The target is a DUF4878 domain-containing protein from Aeromonas cavernicola.

Target sequence: MIRGVVYFFVSSFFSSLSIASSCPAADFNSFIKIYSKDIGIQERFIMDTVEYTYLVEGELDIEEKKEEKNRAVISFPIVKTASLNDSAIISVHHDELELEIKGADDGYLMKFLFIAKNKCWYLYAIRDLSM

Starting antibody Fv, with heavy (HC) and light (LC) chains each numbered sequentially: VH: QVQLVQSGAEVKKPGSSVKVSCKASGYRFNSFIINWVRQAPGQGLEWMGEILPVFNIPYYNEKFKAKATITADKSTSTAYMELSSLRSEDTAVYYCARGTVNYDITFVYWGQGTTVTVSS VL: DIQMTQSPSSLSASVGDRVTITCRASQDISNYLNWYQQKPGKAPKLLIYYTNKLQSGVPSRFSGSGSGTDFTFTISSLQPEDIATYFCQQTESYPPTFGGGTKVEIK

The two are predicted to dock like this:
């Protein structure tokens, strides 16, 4: 039986053009549509460090807290459009490179901020403004 | 509207240093790379480097890495470039510039330029 | 670094003339080529990006063409306000590099 010959030819078929780091879209709006639904794209198009903002109750007011997270500790998917109900509002602010997801009457508010780099866009900040 | 406003002209002696500022307004400062471009008298344009403002991370053209120090202060929306050990060949106009929403090094916005003159 | 060879270095033409400026890259840059106009004492102004895309607010008499290594910038009918120096720029790879410029004058 010629098992060894078959394995040598199979391994060459998985060679891909993965080194070509092409942007999946030509504009930010189209990029966000793909980004929102594709975990692999979310994992590729993120900065090494991400600024994370969240809200805490202070003595007098709600306060924003910020911390920097290494991408290695971030759980994907970051954008979970499959778990949103139909009344959630998704807004793309292309001049500010921002994706906003606002839940219906549940206090959910997330902002995802991108930077233009290397002919594409990379997530650099997550703002969890949910209440 | 997007504006980049630079500090005024400087006349410097050889061996000294100069720090040029670039104040940004009209957009989210952290979301866009700021670039520095020089133009010697009667010459073309040279890209010197850029800065990622949110994390204060510069990236240099190797030609200028020993000459320039690029920084940003996101609390004031201002980028800086310091030139050290000035020589007469550092006499030039220095521009800050920002890319488009699609292309970080396609410079659609420019500062007015800062003339640095190095003479004894 | 990718060298950008721009020609001619200067030209004189009459109002209404067609003006053509060329830019050659030392290696393939696909379509990542921009054109800027610079008037004396002013910052450069982006006219054309990605080889042939006209920046907002730029008159339609300006155009660009080419791909790979050879690129052309055209002013279809030269106007007095077009007296300037024109620069190409590649953005395929770092560092982005500029051509030496073409000074356009009126006869």
């Amino acid at each position: 039986m010629i098992r060894g010959v078959v394995y040598f030819f199979v391994s060459s078929f998985f060679s891909s053009l993965s080194i070509a780091s092409s942007c999946p879209a030509a504009d930010f709006n189209s990029f966000i549509k793909i980004y929102s639904k594709d975990i692999g794209i979310q994992e590729r198009f993120i900065m090494d460090t991400v600024e994370y903002t969240y809200l805490v109750e202070g003595e007098l007011d709600i306060e924003e807290k910020k911390e920097e997270k290494n991408r290695a500790v971030i759980s994907f998917p970051i954008v979970k459009t499959a778990s949103l109900n139909d009344s959630a509002i998704i807004s793309v602010h292309h001049d500010e490179l921002e994706l906003e997801i606002k839940g219906a009457d549940d206090g959910y508010l997330m902002k995802f901020l991108f930077i233009a780099k290397n002919k594409c866009w990379y997530l650099y900040a997550i703002r969890d403004l949910s209440m | 509207q997007v504006q980049l406003v630079q500090s005024g002209a400087e006349v410097k002696k050889p061996g000294s240093s100069v720090k040029v500022s670039c104040k940004a307004s009209g957009y989210r400062f952290n979301s866009f790379i700021i670039n520095w471009v020089r133009q010697a008298p009667g010459q073309g344009l040279e890209w010197m480097g850029e800065i990622l403002p949110v994390f204060n991370i510069p990236y240099y053209n190797e030609k200028f890495k020993a000459k320039a120090t690029i920084t940003a202060d996101k609390s004031t929306s201002t980028a800086y470039m310091e030139l050290s050990s000035l020589r007469s060949e550092d006499t030039a106009v220095y521009y800050c510039a920002r890319g488009t929403v699609n292309y970080d090094i396609t410079f659609v916005y420019w500062g007015q330029g800062t003339t640095v003159t190095v003479s004894s | 670094d990718i060298q950008m060879t721009q020609s001619p270095s200067s030209l004189s033409a009459s109002v209404g003339d067609r003006v053509t400026i060329t830019c050659r890259a030392s290696q393939d840059i696909s379509n990542y080529l921009n054109w800027y106009q610079q008037k004396p004492g002013k910052a450069p102004k982006l006219l054309i990006y990605y080889t042939n895309k006209l920046q907002s607010g730029v008159p339609s008499r300006f155009s660009g063409s080419g791909s790979g290594t050879d690129f052309t910038f055209t002013i279809s009918s030269l106007q007095p306000e077009d007296i300037a120096t024109y620069f190409c720029q590649q953005t395929e790879s770092y560092p982005p590099t500029f051509g030496g410029g073409t000074k356009v004058e009126i006869k």

All structures and binding outcomes here are computed predictions, not experimental measurements.

Trial 1. What does HC N102I/LC Y94H, in CDR-H3 and CDR-L3, do to the starting design?

Result: Computed binding is about the same, so the starting design remains the incumbent, the best so far. HC Ile102 rests against target Trp121 as asparagine does, and LC residue 94 only grazes target Asn118, whether tyrosine or histidine. The extra hydrophobicity beside the tryptophan brings no evident benefit in this pairing.

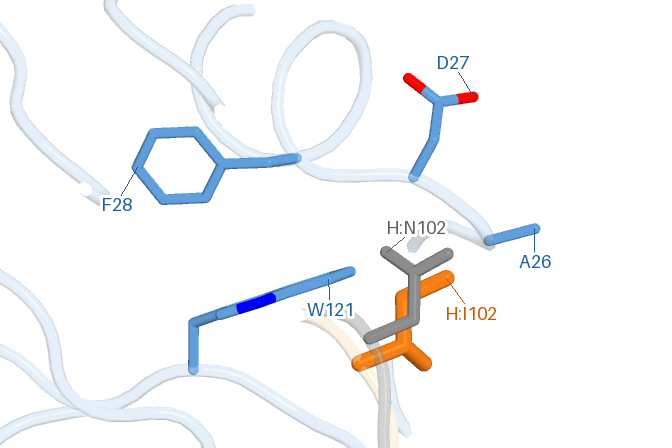
HC N102I is shown with the old side chain in gray, the new one in orange, and target Ala26, Asp27, Phe28 and Trp121 in blue. Here and below, any dashes link polar atoms that lie close in one sampled model; some don't hold up in repeat predictions, and the text doesn't count them.

Trial 2. How does HC L52I, in CDR-H2, fare?

Result: Predicted binding is stronger, and this design becomes the incumbent. HC Leu52 lies against target Ile115, whereas isoleucine, which branches closer to the backbone, meets target Met47 and Lys117. Nearby, HC Ser31 gains hydrogen bonds to the backbone of target Phe114 and Ala116, and HC Phe32 gains contact with that alanine. The altered shape may help the neighboring loop settle against this target strand.

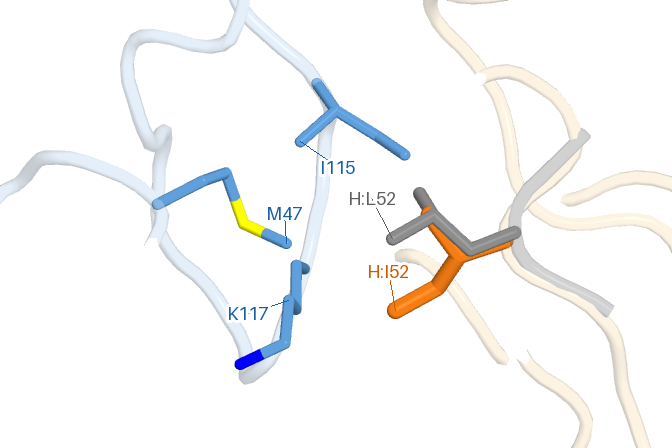
HC L52I is shown with target Met47, Ile115 and Lys117.

Trial 3. What happens when HC N102Y puts an aromatic ring in CDR-H3?

Result: The design ranks lower than the incumbent, and the mutation is dropped. Like asparagine, HC Tyr102 sits against target Trp121, so the contacts do not explain the decline. The ring may simply be too bulky for this site.

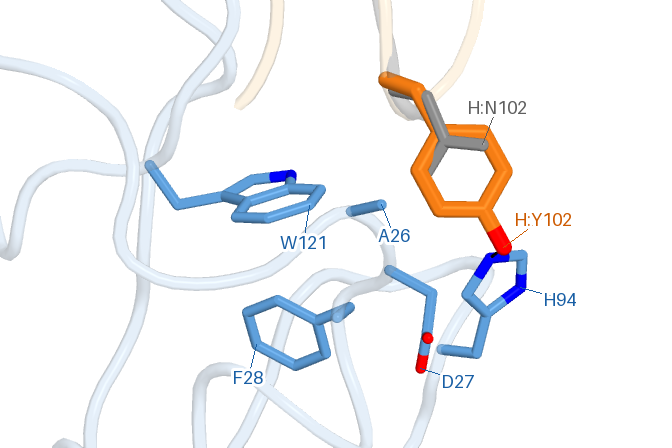
HC N102Y appears with target Ala26, Asp27, Phe28, His94 and Trp121.

Trial 4. Does HC V101P/LC Y32W, in CDR-H3 and CDR-L1, change the ranking?

Result: The ranking hardly moves, and neither mutation is kept. HC Pro101 retains valine's backbone hydrogen bond to target Trp121 and adds packing against His94 and Leu97, while LC Trp32 takes over tyrosine's contact with target Lys119.

Elsewhere, HC Ile33 reaches target Ile115, and HC Asn102 engages target Asp27 and the Phe28 backbone. However, HC Ser31 and Phe32 give up the contacts gained in trial 2, so gains and losses may cancel.

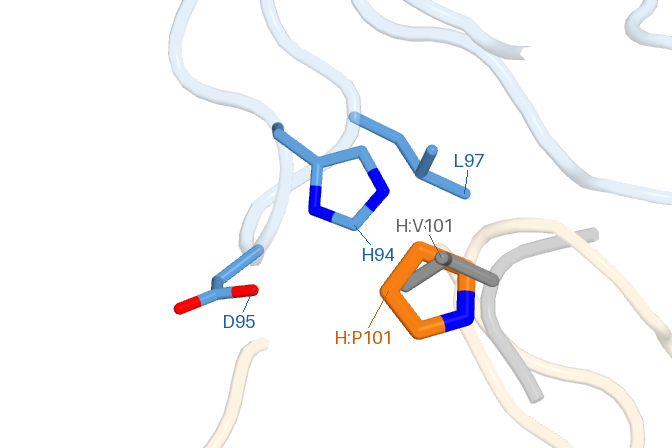
HC V101P is drawn beside target His94, Asp95 and Leu97.

Trial 5. What comes of HC F32L/N102Y, which removes a ring from CDR-H1 and adds one to CDR-H3?

Result: Computed binding goes down sharply, and the incumbent stays. In the incumbent, HC Phe32 touches target Leu97 and Ala116, and HC Asn102 touches target Trp121. The variant cannot be placed reliably on the target, leaving its contacts unknown. Because HC N102Y alone costs less, losing the phenylalanine probably adds to the damage, at least in this combination.

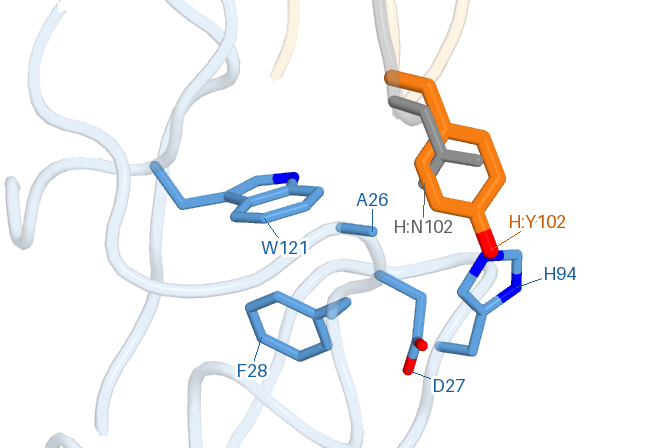
HC N102Y is shown with target Ala26, Asp27, Phe28, His94 and Trp121.

Trial 6. How does HC S31G/N102E, in the same two loops, compare with the incumbent?

Result: The pair is predicted to boost binding, and both mutations join HC L52I in the new incumbent. HC Ser31 hydrogen-bonds to target Tyr124 and the backbone of Phe114 and Ala116, whereas glycine only brushes that patch. HC Glu102 keeps asparagine's contact with target Trp121.

HC Ile33 and Val101 gain packing against target Ile115 and Asp95, respectively, while HC Asn30 and Phe55 lose target Tyr124 and HC Phe32 loses target Ala116. Glycine's flexibility may let the loops resettle, but the contacts give no clear explanation, and neither mutation can be credited alone.

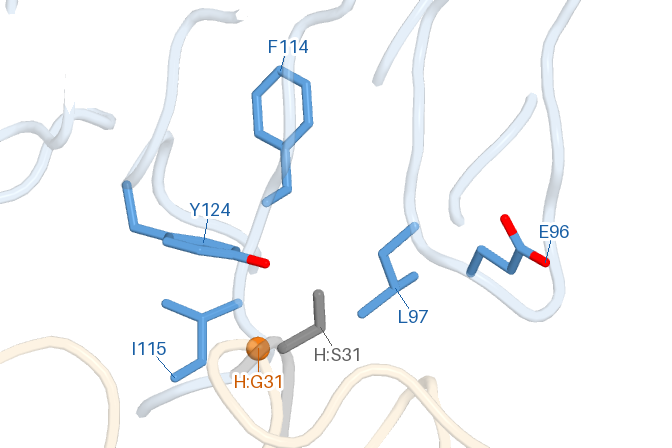
HC S31G appears with target Glu96, Leu97, Phe114, Ile115 and Tyr124.

Trial 7. What if HC E102S/LC E92Q removes negative charge from CDR-H3 and CDR-L3?

Result: Predicted binding is weaker, so both glutamates stay. The short HC Ser102 only skims target Ala116, Lys119 and Trp121, losing glutamate's packing against the tryptophan. LC Gln92 preserves the backbone hydrogen bond to target Lys119, and LC Thr91 gains one to it too. Poorer packing or less attraction to this lysine-bearing region could be responsible, but the mutations are not tested separately.

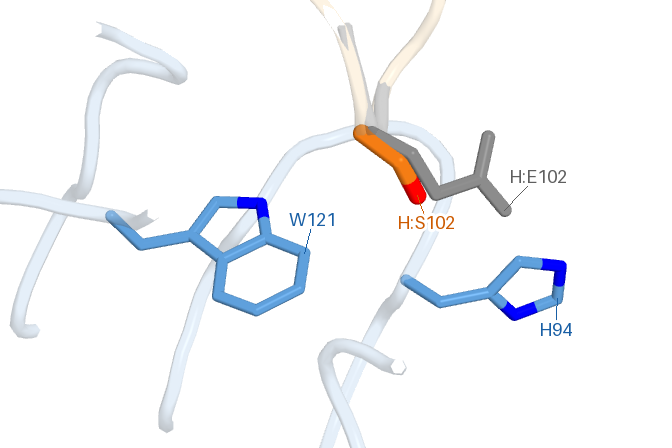
HC E102S is drawn with target His94 and Trp121.

Trial 8. What is the effect of shortening a CDR-H1 side chain with HC I33V?

Result: Computed binding holds roughly steady, and the incumbent is retained. Valine contacts target Ile115 and Lys117 just as isoleucine does. That lysine gains salt bridges with HC Glu50 and Asp104 and a hydrogen bond with LC Tyr94, while HC Asp104 loses its bond to the target Asn118 backbone. The new polar pairings may do little more than repay that loss and the cost of shedding water.

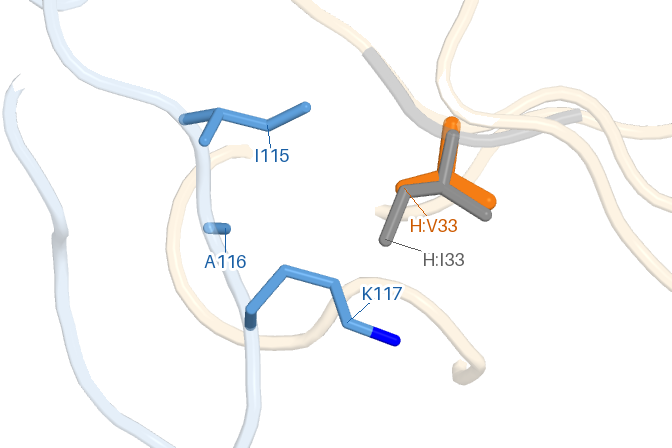
HC I33V is shown beside target Ile115, Ala116 and Lys117.

Trial 9. How does the design respond to HC V54Y in CDR-H2?

Result: It ranks far lower, and valine stays. HC Val54 fits against target Glu51 and Tyr124, whereas tyrosine touches and hydrogen-bonds to Glu51 but leaves Tyr124. The salt bridge from HC framework Lys74 to target Glu51 disappears, and HC Phe55 trades target Val50 and Glu68 for Met47 and Tyr124. The large ring seems to disturb its neighbors more than a new hydrogen bond can offset.

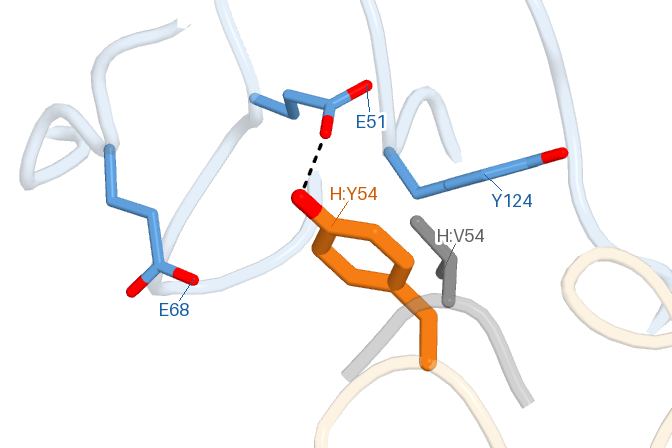
HC V54Y appears with target Glu51, Glu68 and Tyr124.

Trial 10. What follows when HC F55K places a positive charge in CDR-H2?

Result: The mutation is predicted to diminish binding greatly and is discarded. HC Phe55 lies across target Thr49, Val50 and Glu68. Lysine instead touches target Met47 and Thr49, hydrogen-bonds to the threonine's side chain and backbone, and forms a salt bridge with Glu68.

HC Asn30 and Gly31 gain contacts, but HC Ile33, Val101 and Asp104 lose their packing against target Ile115, Asp95 and Ala116, respectively. A broad nonpolar ring apparently suits these strands better than a flexible charged chain, even one that finds polar partners.

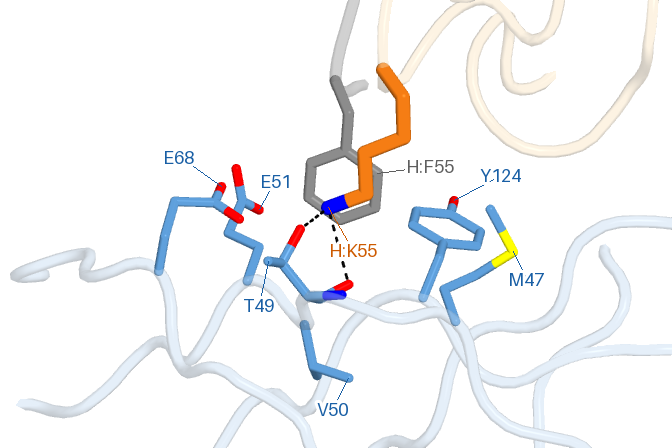
HC F55K is drawn with target Met47, Thr49, Val50, Glu51, Glu68 and Tyr124.

Trial 11. Where does HC R28Q/LC Y32G, in CDR-H1 and CDR-L1, rank?

Result: It ranks much lower, and neither mutation is carried forward. HC Arg28 forms salt bridges with target Glu96 and Glu98 and leans on Leu113, although it lies near the like-charged target Arg127. Neutral glutamine keeps only faint contact with target Glu96.

Glycine removes the LC Tyr32 ring from target Lys119, and LC Glu92 loses its backbone hydrogen bond to that lysine. HC Phe55 gains contact with target Tyr124, evidently too little to compensate. Either mutation, or both, could drive the fall.

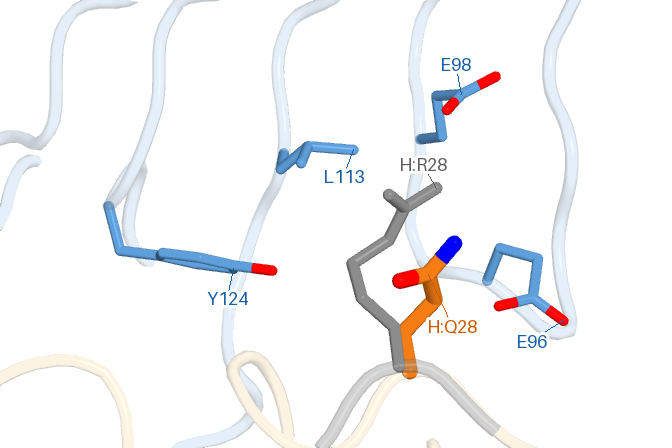
HC R28Q is shown with target Glu96, Glu98, Leu113 and Tyr124.

Trial 12. What does replacing a CDR-H2 proline through HC P58A do?

Result: Predicted binding is essentially unchanged, and the incumbent stands. Neither proline nor alanine makes lasting contact with the target, and the loop does not appear to depend on proline's rigidity here.

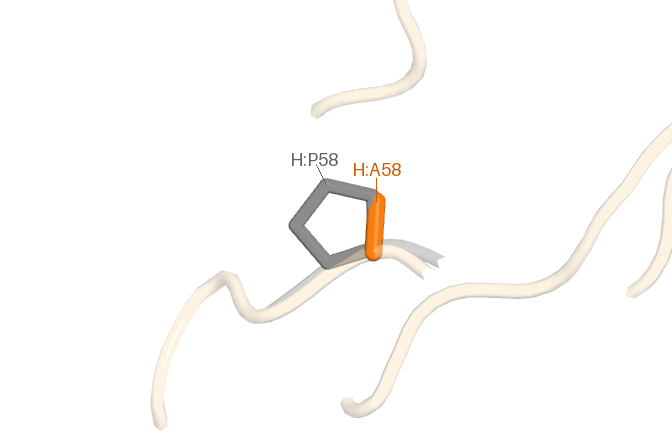
HC P58A is shown with no target residue close enough to draw.

Trial 13. What happens when HC F32Y adds a hydroxyl in CDR-H1?

Result: Computed binding goes down, so phenylalanine is kept. HC Tyr32 preserves the contact with target Leu97 and adds a hydrogen bond to the Asp95 backbone, but HC Val101 loses its packing against both residues. Accommodating the hydroxyl may push CDR-H3 away from this patch.

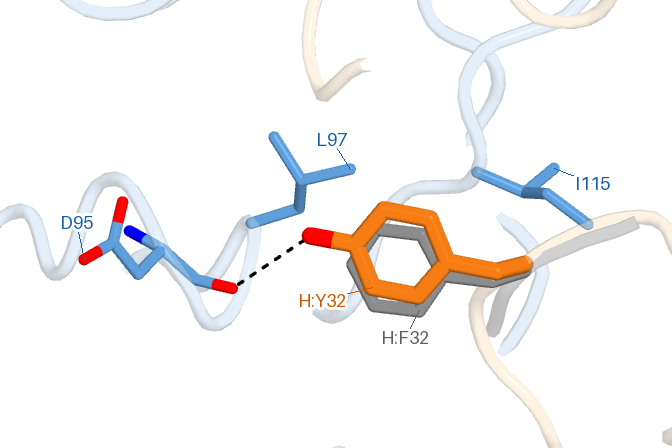
HC F32Y appears beside target Asp95, Leu97 and Ile115.

Trial 14. How does HC V108A, in CDR-H3, affect the prediction?

Result: The design ranks about level with the incumbent and is not adopted. HC residue 108 has no persistent target contact as either valine or alanine. HC Asp104 loses its hydrogen bond to the target Asn118 backbone, which suggests that this bond is dispensable.

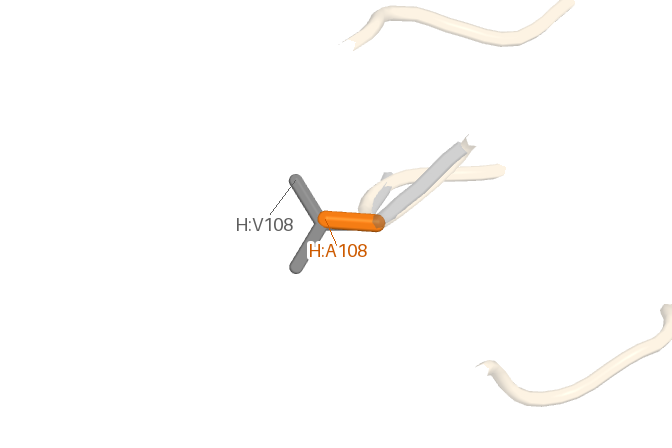
HC V108A is shown with no target residue within drawing range.

Trial 15. What is the outcome of HC I33V/I57T, spanning CDR-H1 and CDR-H2?

Result: Computed binding shows little change, and the incumbent stays. HC Val33 again keeps the contacts with target Ile115 and Lys117, with the same polar gains at Lys117 and loss at Asn118 as in trial 8. HC residue 57 does not consistently touch the target as isoleucine or threonine, so that mutation appears to add little.

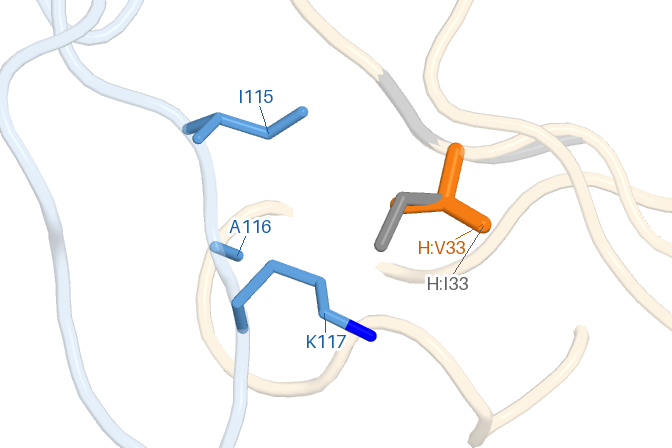
HC I33V is drawn with target Ile115, Ala116 and Lys117.

Which design is best overall?

It is the incumbent from trial 6, carrying HC S31G/L52I/N102E. It ranks far higher than the starting design, and its interface is predicted with confidence.

Final sequence: VH: QVQLVQSGAEVKKPGSSVKVSCKASGYRFNGFIINWVRQAPGQGLEWMGEIIPVFNIPYYNEKFKAKATITADKSTSTAYMELSSLRSEDTAVYYCARGTVEYDITFVYWGQGTTVTVSS VL: DIQMTQSPSSLSASVGDRVTITCRASQDISNYLNWYQQKPGKAPKLLIYYTNKLQSGVPSRFSGSGSGTDFTFTISSLQPEDIATYFCQQTESYPPTFGGGTKVEIK

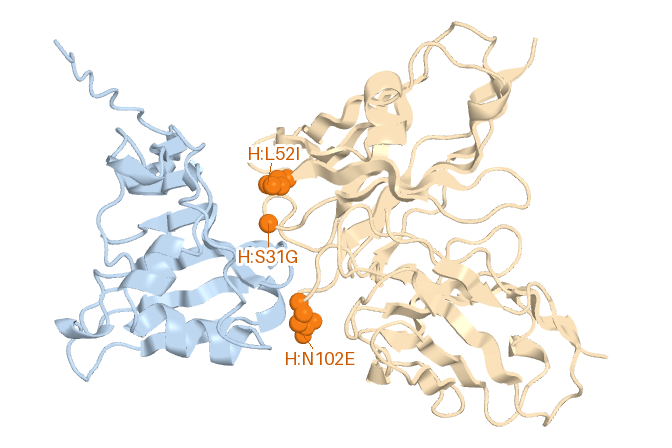
The whole final complex shows the target in pale blue, the binder in pale orange and the side chains that differ from the start as orange spheres.

What does this target want from a binder?

The predictions favor closely fitted nonpolar side chains on the heavy chain. These are HC Phe32 against target Leu97, HC Ile52 against target Lys117, compact HC Val54 against target Glu51 and Tyr124, and HC Phe55 across target Thr49, Val50 and Glu68. At HC 33, isoleucine or valine serves against target Ile115 and Lys117. HC Val101 adds packing and a backbone hydrogen bond to target Trp121.

On evidence from paired mutations, the predictions also favor HC Gly31 together with HC Glu102, the latter against target Trp121. The same caveat applies to a positive HC Arg28 facing target Glu96 and Glu98, and an aromatic LC residue 32 against target Lys119.

They disfavor tyrosine at HC 32, 54 or 102, lysine at HC 55, and probably leucine at HC 32. In these models, an added hydrogen bond or salt bridge is a poor trade when it disrupts the packing around HC 32, 54 and 55.